The target was the Tol-pal system-associated acyl-CoA thioesterase from Gammaproteobacteria.

Target sequence: MATDSPFIWTVRVYYEDTDCGGVVYHTAYLRFMERARTEWLRKYGFEQDSLLRDNILFAVHSLEVQYHRPARFNDLLEVSVEIDCKTPASLTFAQKIQHSEFDSLLCSARVKVVCLSADRFRPCKMPASINKEIFGEY

Starting nanobody, numbered sequentially along the chain: QVQLQESGGGLVEAGGSLRLSCLGSGLDVQFLATGWFRQAPGKEREFVASIIAIGNKTNYADSVKGRFTISRDNAKNTVYLQMSSLKPEDTAVYYCAGVNRSLQMVWGQGTQVTVSS

Predicted structure:
Amino acid sequence: MATDSPFIWTVRVYYEDTDCGGVVYHTAYLRFMERARTEWLRKYGFEQDSLLRDNILFAVHSLEVQYHRPARFNDLLEVSVEIDCKTPASLTFAQKIQHSEFDSLLCSARVKVVCLSADRFRPCKMPASINKEIFGEY
Amino acid sequence: QVQLQESGGGLVEAGGSLRLSCLGSGLDVQFLATGWFRQAPGKEREFVASIIAIGNKTNYADSVKGRFTISRDNAKNTVYLQMSSLKPEDTAVYYCAGVNRSLQMVWGQGTQVTVSS
């Protein structure tokens, strides 16, 4: 195999993402990562609001984050999404946020999400359609 | 960064009513789904009720249907559990839980409800 490039989602930093000194809040990085995971899922044809109507909700189980360098107002960032591991009821993402112009690493994370029934917050197996379309499992 | 805090628990006689409140605080207090769970001493935590923000769809455990009502006040970032016709079997620590828009599962600290016979 040639390696596939990770999925990349581009984000512009706005004032709402920053403190009064123009430095991105730590929580903003988490929102950027969530946007990227949402668009990654959309790329495979899965809309999270449709999944929610079907009683499927992905919830963050655990999050490990390293903050390497700050992002600032008006930076253009590249947010990556890769699958690090998978179980029948969970996905662990490896994500990085890099400055688009300088290719400097700003933030890195491992994010484990669990597939839950939305009505009772119980872990459940991911839909067969997700396994088929994303992971090629029949 | 997001916290849930329960209030409204206490001691009540059988047949009585209480309203529990679950207040969200922090930077992002909007929830996709919120629910109530309870745990009696020596027992497993059990589902009580939930509300999904889109469409305000509610779900209830069979043991509380017709007696408990879950509702949401978005302006106050608060979810309520109105409990009526209370029974001694409803005695438990009641926990609020939810999944916020960052997809984080958040639990409150719990509030004690004691129903005397």
């Amino acid at each position: 195999m040639a390696t596939d490039s990770p999925f990349i989602w581009t984000v512009r930093v706005y004032y709402e993402d920053t403190d009064c000194g123009g430095v991105v809040y730590h929580t903003a990085y988490l929102r950027f990562m969530e946007r990227a995971r949402t668009e990654w899922l959309r790329k495979y044809g899965f809309e999270q609001d449709s999944l929610l109507r079907d009683n499927i909700l992905f919830a963050v189980h655990s999050l490990e984050v390293q903050y390497h360098r700050p992002a600032r107002f008006n930076d253009l960032l590249e947010v990556s999404v890769e699958i690090d591991c998978k179980t029948p009821a969970s996905l662990t993402f490896a994500q990085k946020i890099q400055h688009s112009e300088f290719d400097s690493l700003l933030c890195s994370a491992r994010v484990k999400v669990v597939c839950l029934s939305a009505d009772r917050f119980r872990p459940c197996k991911m839909p067969a359609s997700i396994n088929k379309e994303i992971f090629g499992e029949y | 960064q997001v916290q849930l805090q329960e209030s409204g628990g206490g001691l009540v006689e059988a047949g009585g009513s209480l309203r529990l409140s679950c207040l969200g605080s922090g930077l992002d207090v909007q929830f996709l789904a919120t629910g109530w769970f309870r745990q009696a001493p020596g027992k497993e935590r059990e589902f009580v009720a939930s509300i999904i923000a889109i469409g305000n769809k509610t779900n209830y455990a069979d043991s509380v249907k017709g007696r408990f009502t879950i509702s949401r006040d978005n302006a106050k970032n608060t979810v309520y559990l109105q409990m009526s016709s209370l029974k001694p079997e409803d005695t438990a620590v009641y926990y609020c839980a939810g999944v916020n828009r960052s997809l984080q599962m958040v639990w409150g600290q719990g509030t004690q409800v004691t129903v005397s016979s």

All structures and outcomes here were computed by prediction rather than measured, and real binding may differ.

The first mutant combined S50->R in CDR2 with S102->E in CDR3. Binder S50 had hydrogen-bonded to the backbone of target D119, while S102 only grazed target V60. Predicted binding was greatly reduced, and the starting design remained the baseline. No reliable pose emerged. Arginine may have been too long for the space beside D119, but the two substitutions could not be separated.

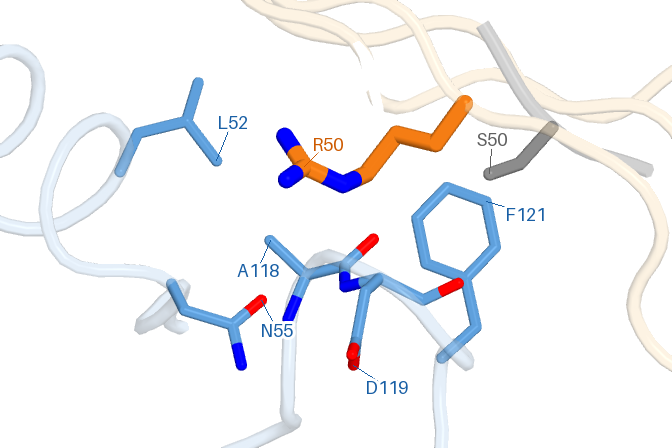
S50->R near target A118, D119 and F121, with the old side chain in gray, the new one in orange and target residues in blue. In every panel, a dashed line is a polar contact in that particular model; the discussion ignores those that don't recur across predictions.

T34->R changed a CDR1 residue that had made only marginal contact with target F121. The modelled interface deteriorated, and the substitution was dropped. The nanobody could not be placed with confidence, so contacts offered no explanation.

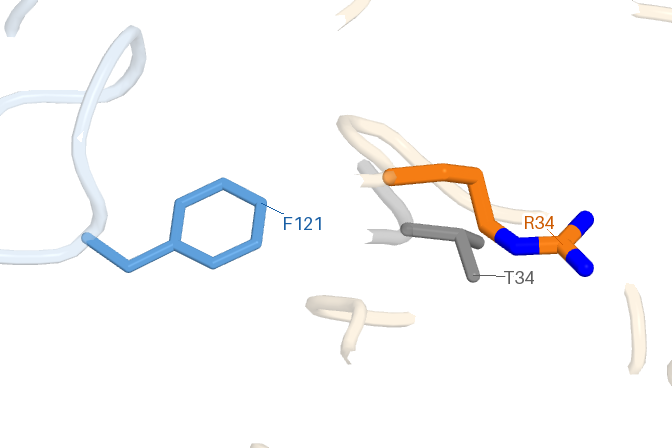
T34->R, shown with target F121.

I52->D and N59->Y were made together in CDR2, where I52 had rested against target L52 and A118, and N59 against target D119. The pair was predicted to be strongly deleterious and was discarded. The pose was again uncertain. A carboxylate would be a poor partner for that nonpolar patch, although the bulky tyrosine could also have been responsible.

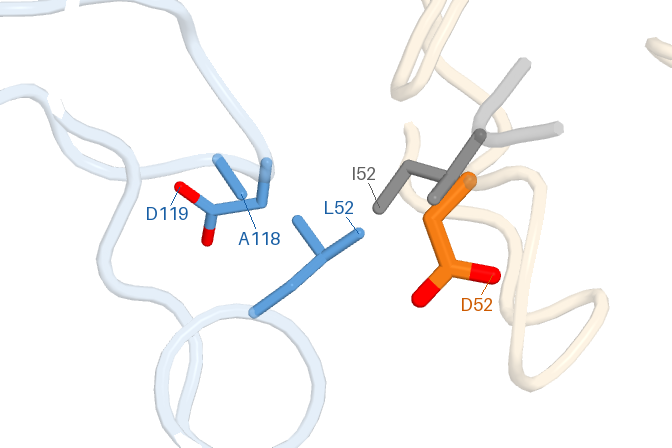
I52->D with target L52, A118 and D119.

G55->L added a side chain at a CDR2 position that had no consistent contact with the target. The modelled interface improved, and this mutant became the baseline. The leucine lay against target L52 and R53, probably extending the nonpolar contact onto that helix, since the stem of an arginine can also serve as a packing surface. Elsewhere, binder L103 reached target E34 and binder Q104 reached target V60, while binder A97 lost touch with target F121.

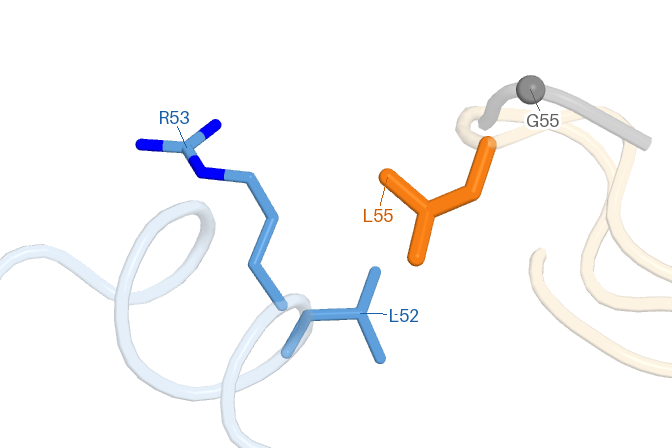
G55->L beside target L52 and R53.

V99->M and M105->W both lay in CDR3. V99 had contacted target L57 and A59; M105 had contacted target F121 and shared a backbone hydrogen bond with target V60. Together they were predicted to impair binding, so the baseline stood. Both new side chains kept the old packing partners, but the backbone bond from position 105 disappeared. Binder S50 and I52 now touched F121, and I52 left target A118. The extra bulk may have shifted the fit without adding useful surface.

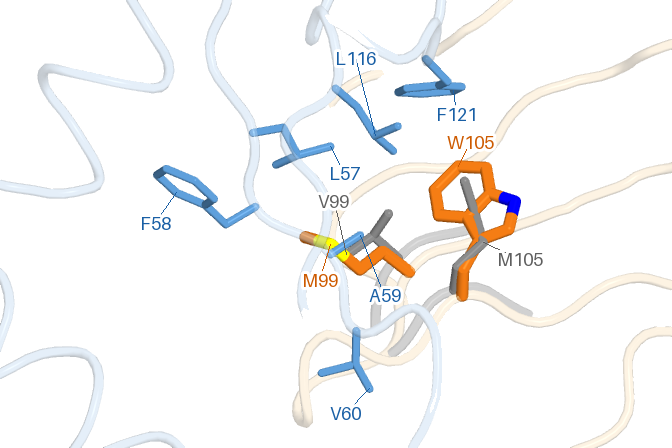
V99->M and M105->W among target L57, A59, V60 and F121.

Another CDR3 mutant paired R101->E with L103->G. R101 had only brushed target E34, whereas L103 had leaned on E34 and formed a backbone hydrogen bond with target V60. Predicted binding was improved, and both substitutions joined G55->L in the baseline. G103 kept the backbone bond, and E101 settled against target R31. CDR1 also engaged: L27 met target Y25, and D28 formed a salt bridge with R31. Reversing the charge near R31 may have helped, as may removing a leucine from beside acidic E34, but neither was tested alone.

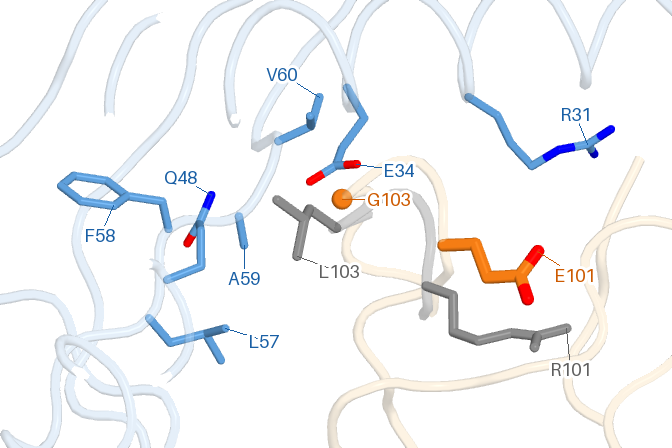
L103->G and R101->E with target R31, E34 and V60.

D28->G removed the CDR1 side chain that had lain against target R31 and formed the salt bridge. The substitution was predicted to be neutral and was not kept. G28 had no lasting target contact, and binder S102 lost a hydrogen bond to the R31 backbone. The salt bridge apparently contributed little, as is common for ion pairs exposed to water.

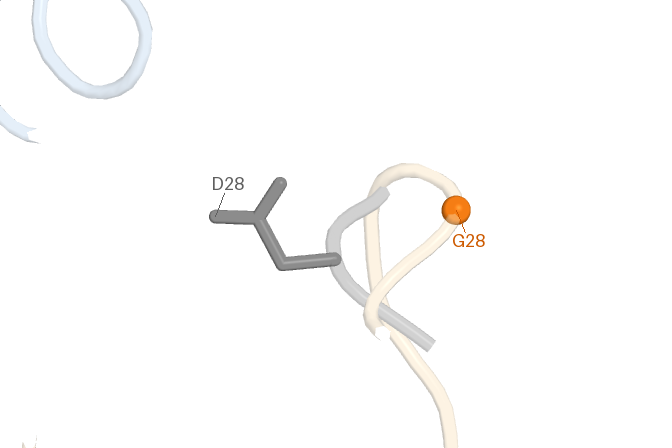
D28->G, with the old binder laid onto the new pose and no target residue close enough to be drawn.

D28->Q was then combined with S102->K. D28 had paired with target R31, while S102 had touched target L30 and R31, hydrogen-bonded to the R31 backbone and used its own backbone to bond with target R37. Predicted binding was essentially unchanged, as was the baseline. Q28 did not engage the target. K102 still contacted L30 and R31, but now packed against and hydrogen-bonded to target T27 in place of the earlier bonds. One set of polar contacts seemed to serve about as well as another.

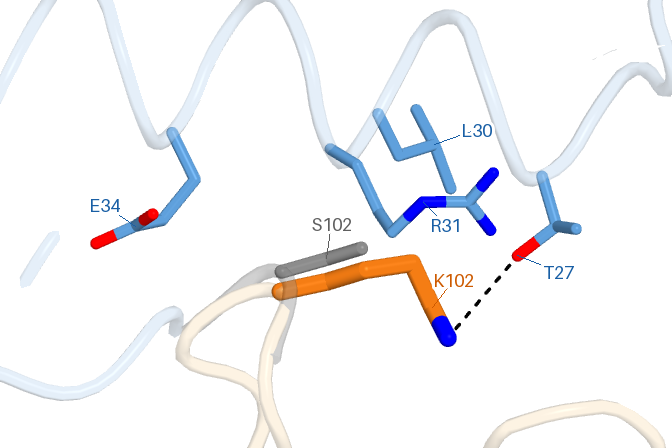
S102->K near target T27, L30, R31 and E34.

S102->G stripped the side chain from the same CDR3 residue, which had contacted target L30, R31 and R37. The modelled interface neither improved nor deteriorated appreciably, and serine was retained. G102 only skimmed target E34, R37 and V60. Binder A97 regained contact with target F121, and binder L27 left target Y25. The serine side chain therefore appeared dispensable.

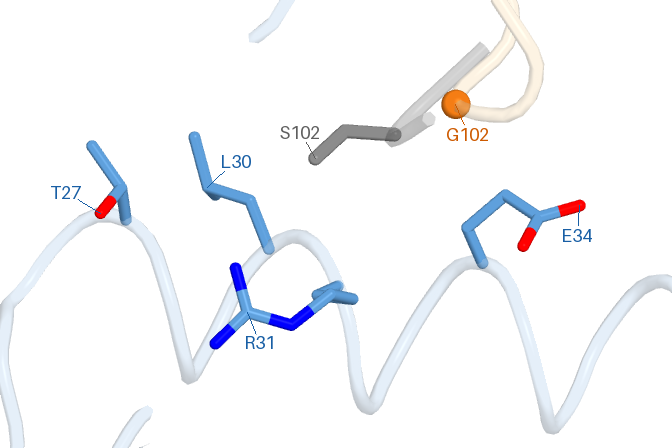
S102->G with target T27, L30, R31 and E34.

S50->V replaced the CDR2 serine that had hydrogen-bonded to the backbone of target D119. This single substitution was predicted to impair binding severely and was rejected. Valine pressed against target D119 and F121 but had no hydroxyl to make the bond. Binder N59 bonded to the D119 backbone instead, evidently without compensating. The site probably required a small polar side chain, which would also fit the result with arginine.

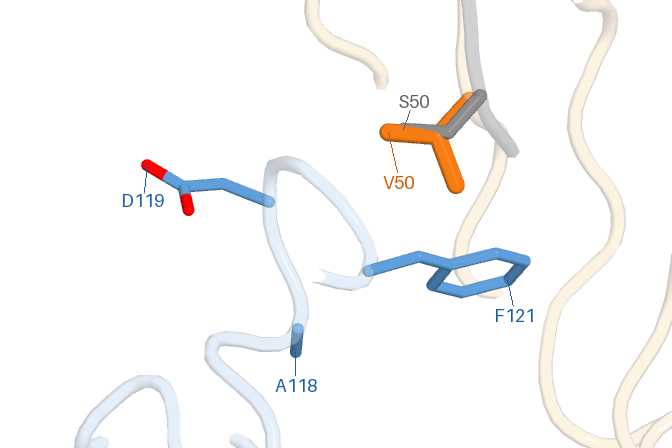
S50->V beside target A118, D119 and F121.

A33->F in CDR1 was paired with L55->Q in CDR2. A33 had touched target F121, and L55 had covered target L52 and R53. The modelled interface deteriorated sharply, and neither was carried forward. F33 reached target L57, A118 and F121, whereas Q55 made only glancing contact with target D49 and R53. Binder S50 lost its bond to target D119, binder I52 left A118, and binder I54 left L52, although binder A97 gained F121. The ring may have wedged CDR2 away from the target, the polar glutamine may have loosened it, or both.

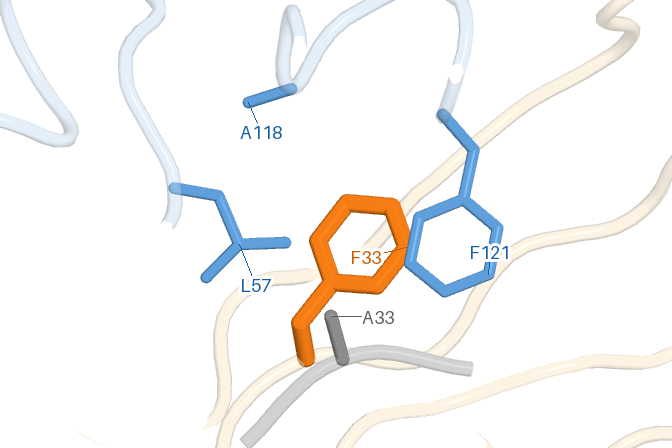
A33->F with target L57, A118 and F121.

S50->M and G103->I altered two residues that had hydrogen-bonded to the target backbone, S50 at D119 and G103, through its own backbone, at V60. Predicted binding was much reduced, leaving the baseline in place. There was no dependable pose to inspect. Given the valine result, losing the serine could have been enough, so the effect of isoleucine remained unknown.

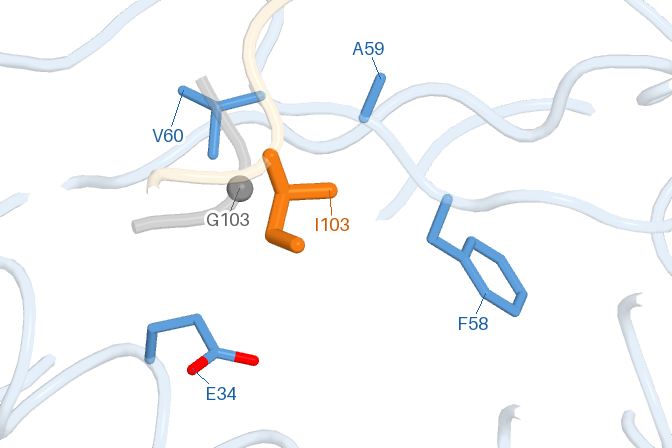
G103->I near target E34, F58, A59 and V60.

L55->V shortened the CDR2 side chain that had contacted target L52 and R53, and G103->L restored the original CDR3 residue at the backbone bond to target V60. The combination was predicted to be deleterious and was set aside. V55 reached only R53, and binder I54 also lost L52. L103 kept the backbone bond and again touched target E34, while binder S102 lost its bond to target R31. Poorer coverage of L52 was a plausible cause, though the returning leucine could have contributed.

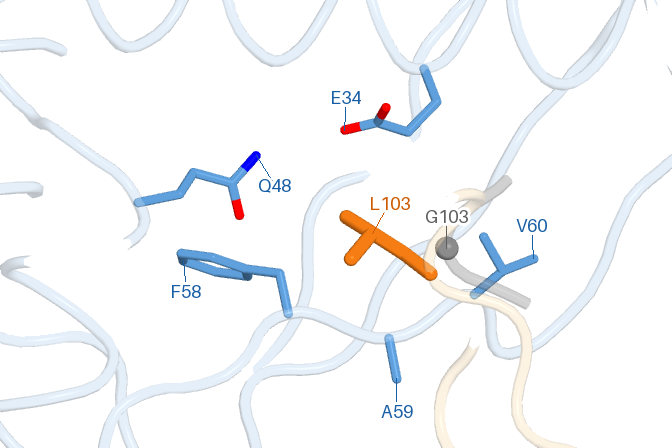
G103->L with target E34, Q48, F58, A59 and V60.

V29->A and A33->V were both in CDR1. V29 had made no persistent contact, and A33 had rested on target F121. The pair was predicted to be beneficial and became the new baseline. A29 stayed clear of the target, while V33 touched target L57 as well as F121. Valine likely filled a small nonpolar gap without the crowding suspected for phenylalanine, although an indirect effect of A29 could not be excluded. The bonds from binder D28 and S102 to target R31 were lost, consistent with their being dispensable.

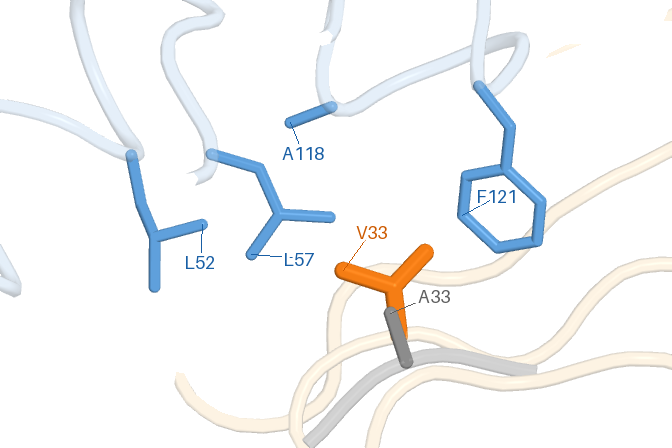
A33->V among target L52, L57, A118 and F121.

I52->Y in CDR2 accompanied M105->F in CDR3. I52 had contacted target A118, and M105 target F121. Predicted binding was reduced, and the baseline was kept. Y52 touched target L52 and A118 and hydrogen-bonded to target N55, while F105 stayed on F121. The added contacts did not explain the decline. Both mutants with an aromatic residue at 105 had fared worse, perhaps because flexible methionine fitted F121 better, but each carried another substitution.

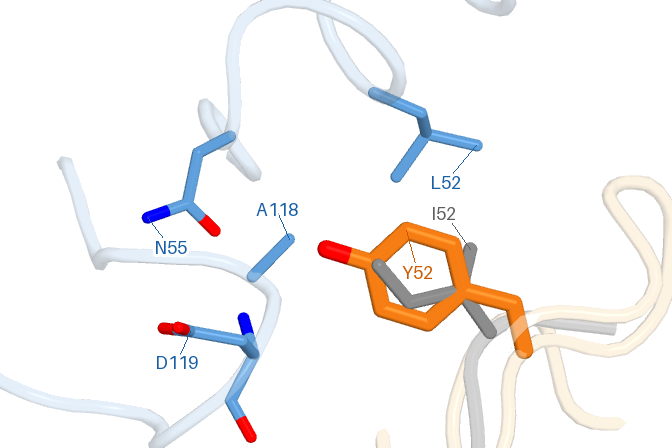
I52->Y with target L52, N55, A118 and D119.

The best design carried V29->A, A33->V, G55->L, R101->E and L103->G. Its interface was confidently modelled, and predicted binding was greatly improved over the start.

Final sequence: QVQLQESGGGLVEAGGSLRLSCLGSGLDAQFLVTGWFRQAPGKEREFVASIIAILNKTNYADSVKGRFTISRDNAKNTVYLQMSSLKPEDTAVYYCAGVNESGQMVWGQGTQVTVSS

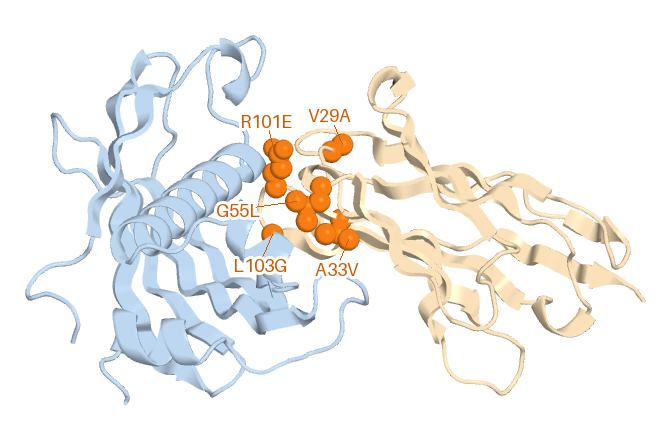
The whole final complex, with the target in pale blue, the binder in pale orange and side chains that differ from the start as orange spheres.

Overall, the predictions favored a binder that surrounded target F121 with nonpolar side chains, here V33, F37 and M105, and covered target L57 and A59 with V99. In CDR2 they favored aliphatic residues: I52 on target A118, and I54 and L55 on the helix bearing target L52 and R53. The clearest polar requirement was serine at binder position 50, bonded to the backbone of target D119, with binder F47, N59 and Y60 also holding that loop at D119 and R120. The bond from binder position 103 to target V60 needed no side chain, and glycine there, together with E101, was preferred. Binder positions 28 and 102 were tolerant, so polar contacts from them to target R31 seemed to offer little. The substitutions to avoid were larger or nonpolar residues at 50 and arginine at 34. On the weaker evidence of paired substitutions, the predictions also disfavored aromatics at 33, 52 and 105, an acid at 52, and a shorter or polar replacement for L55.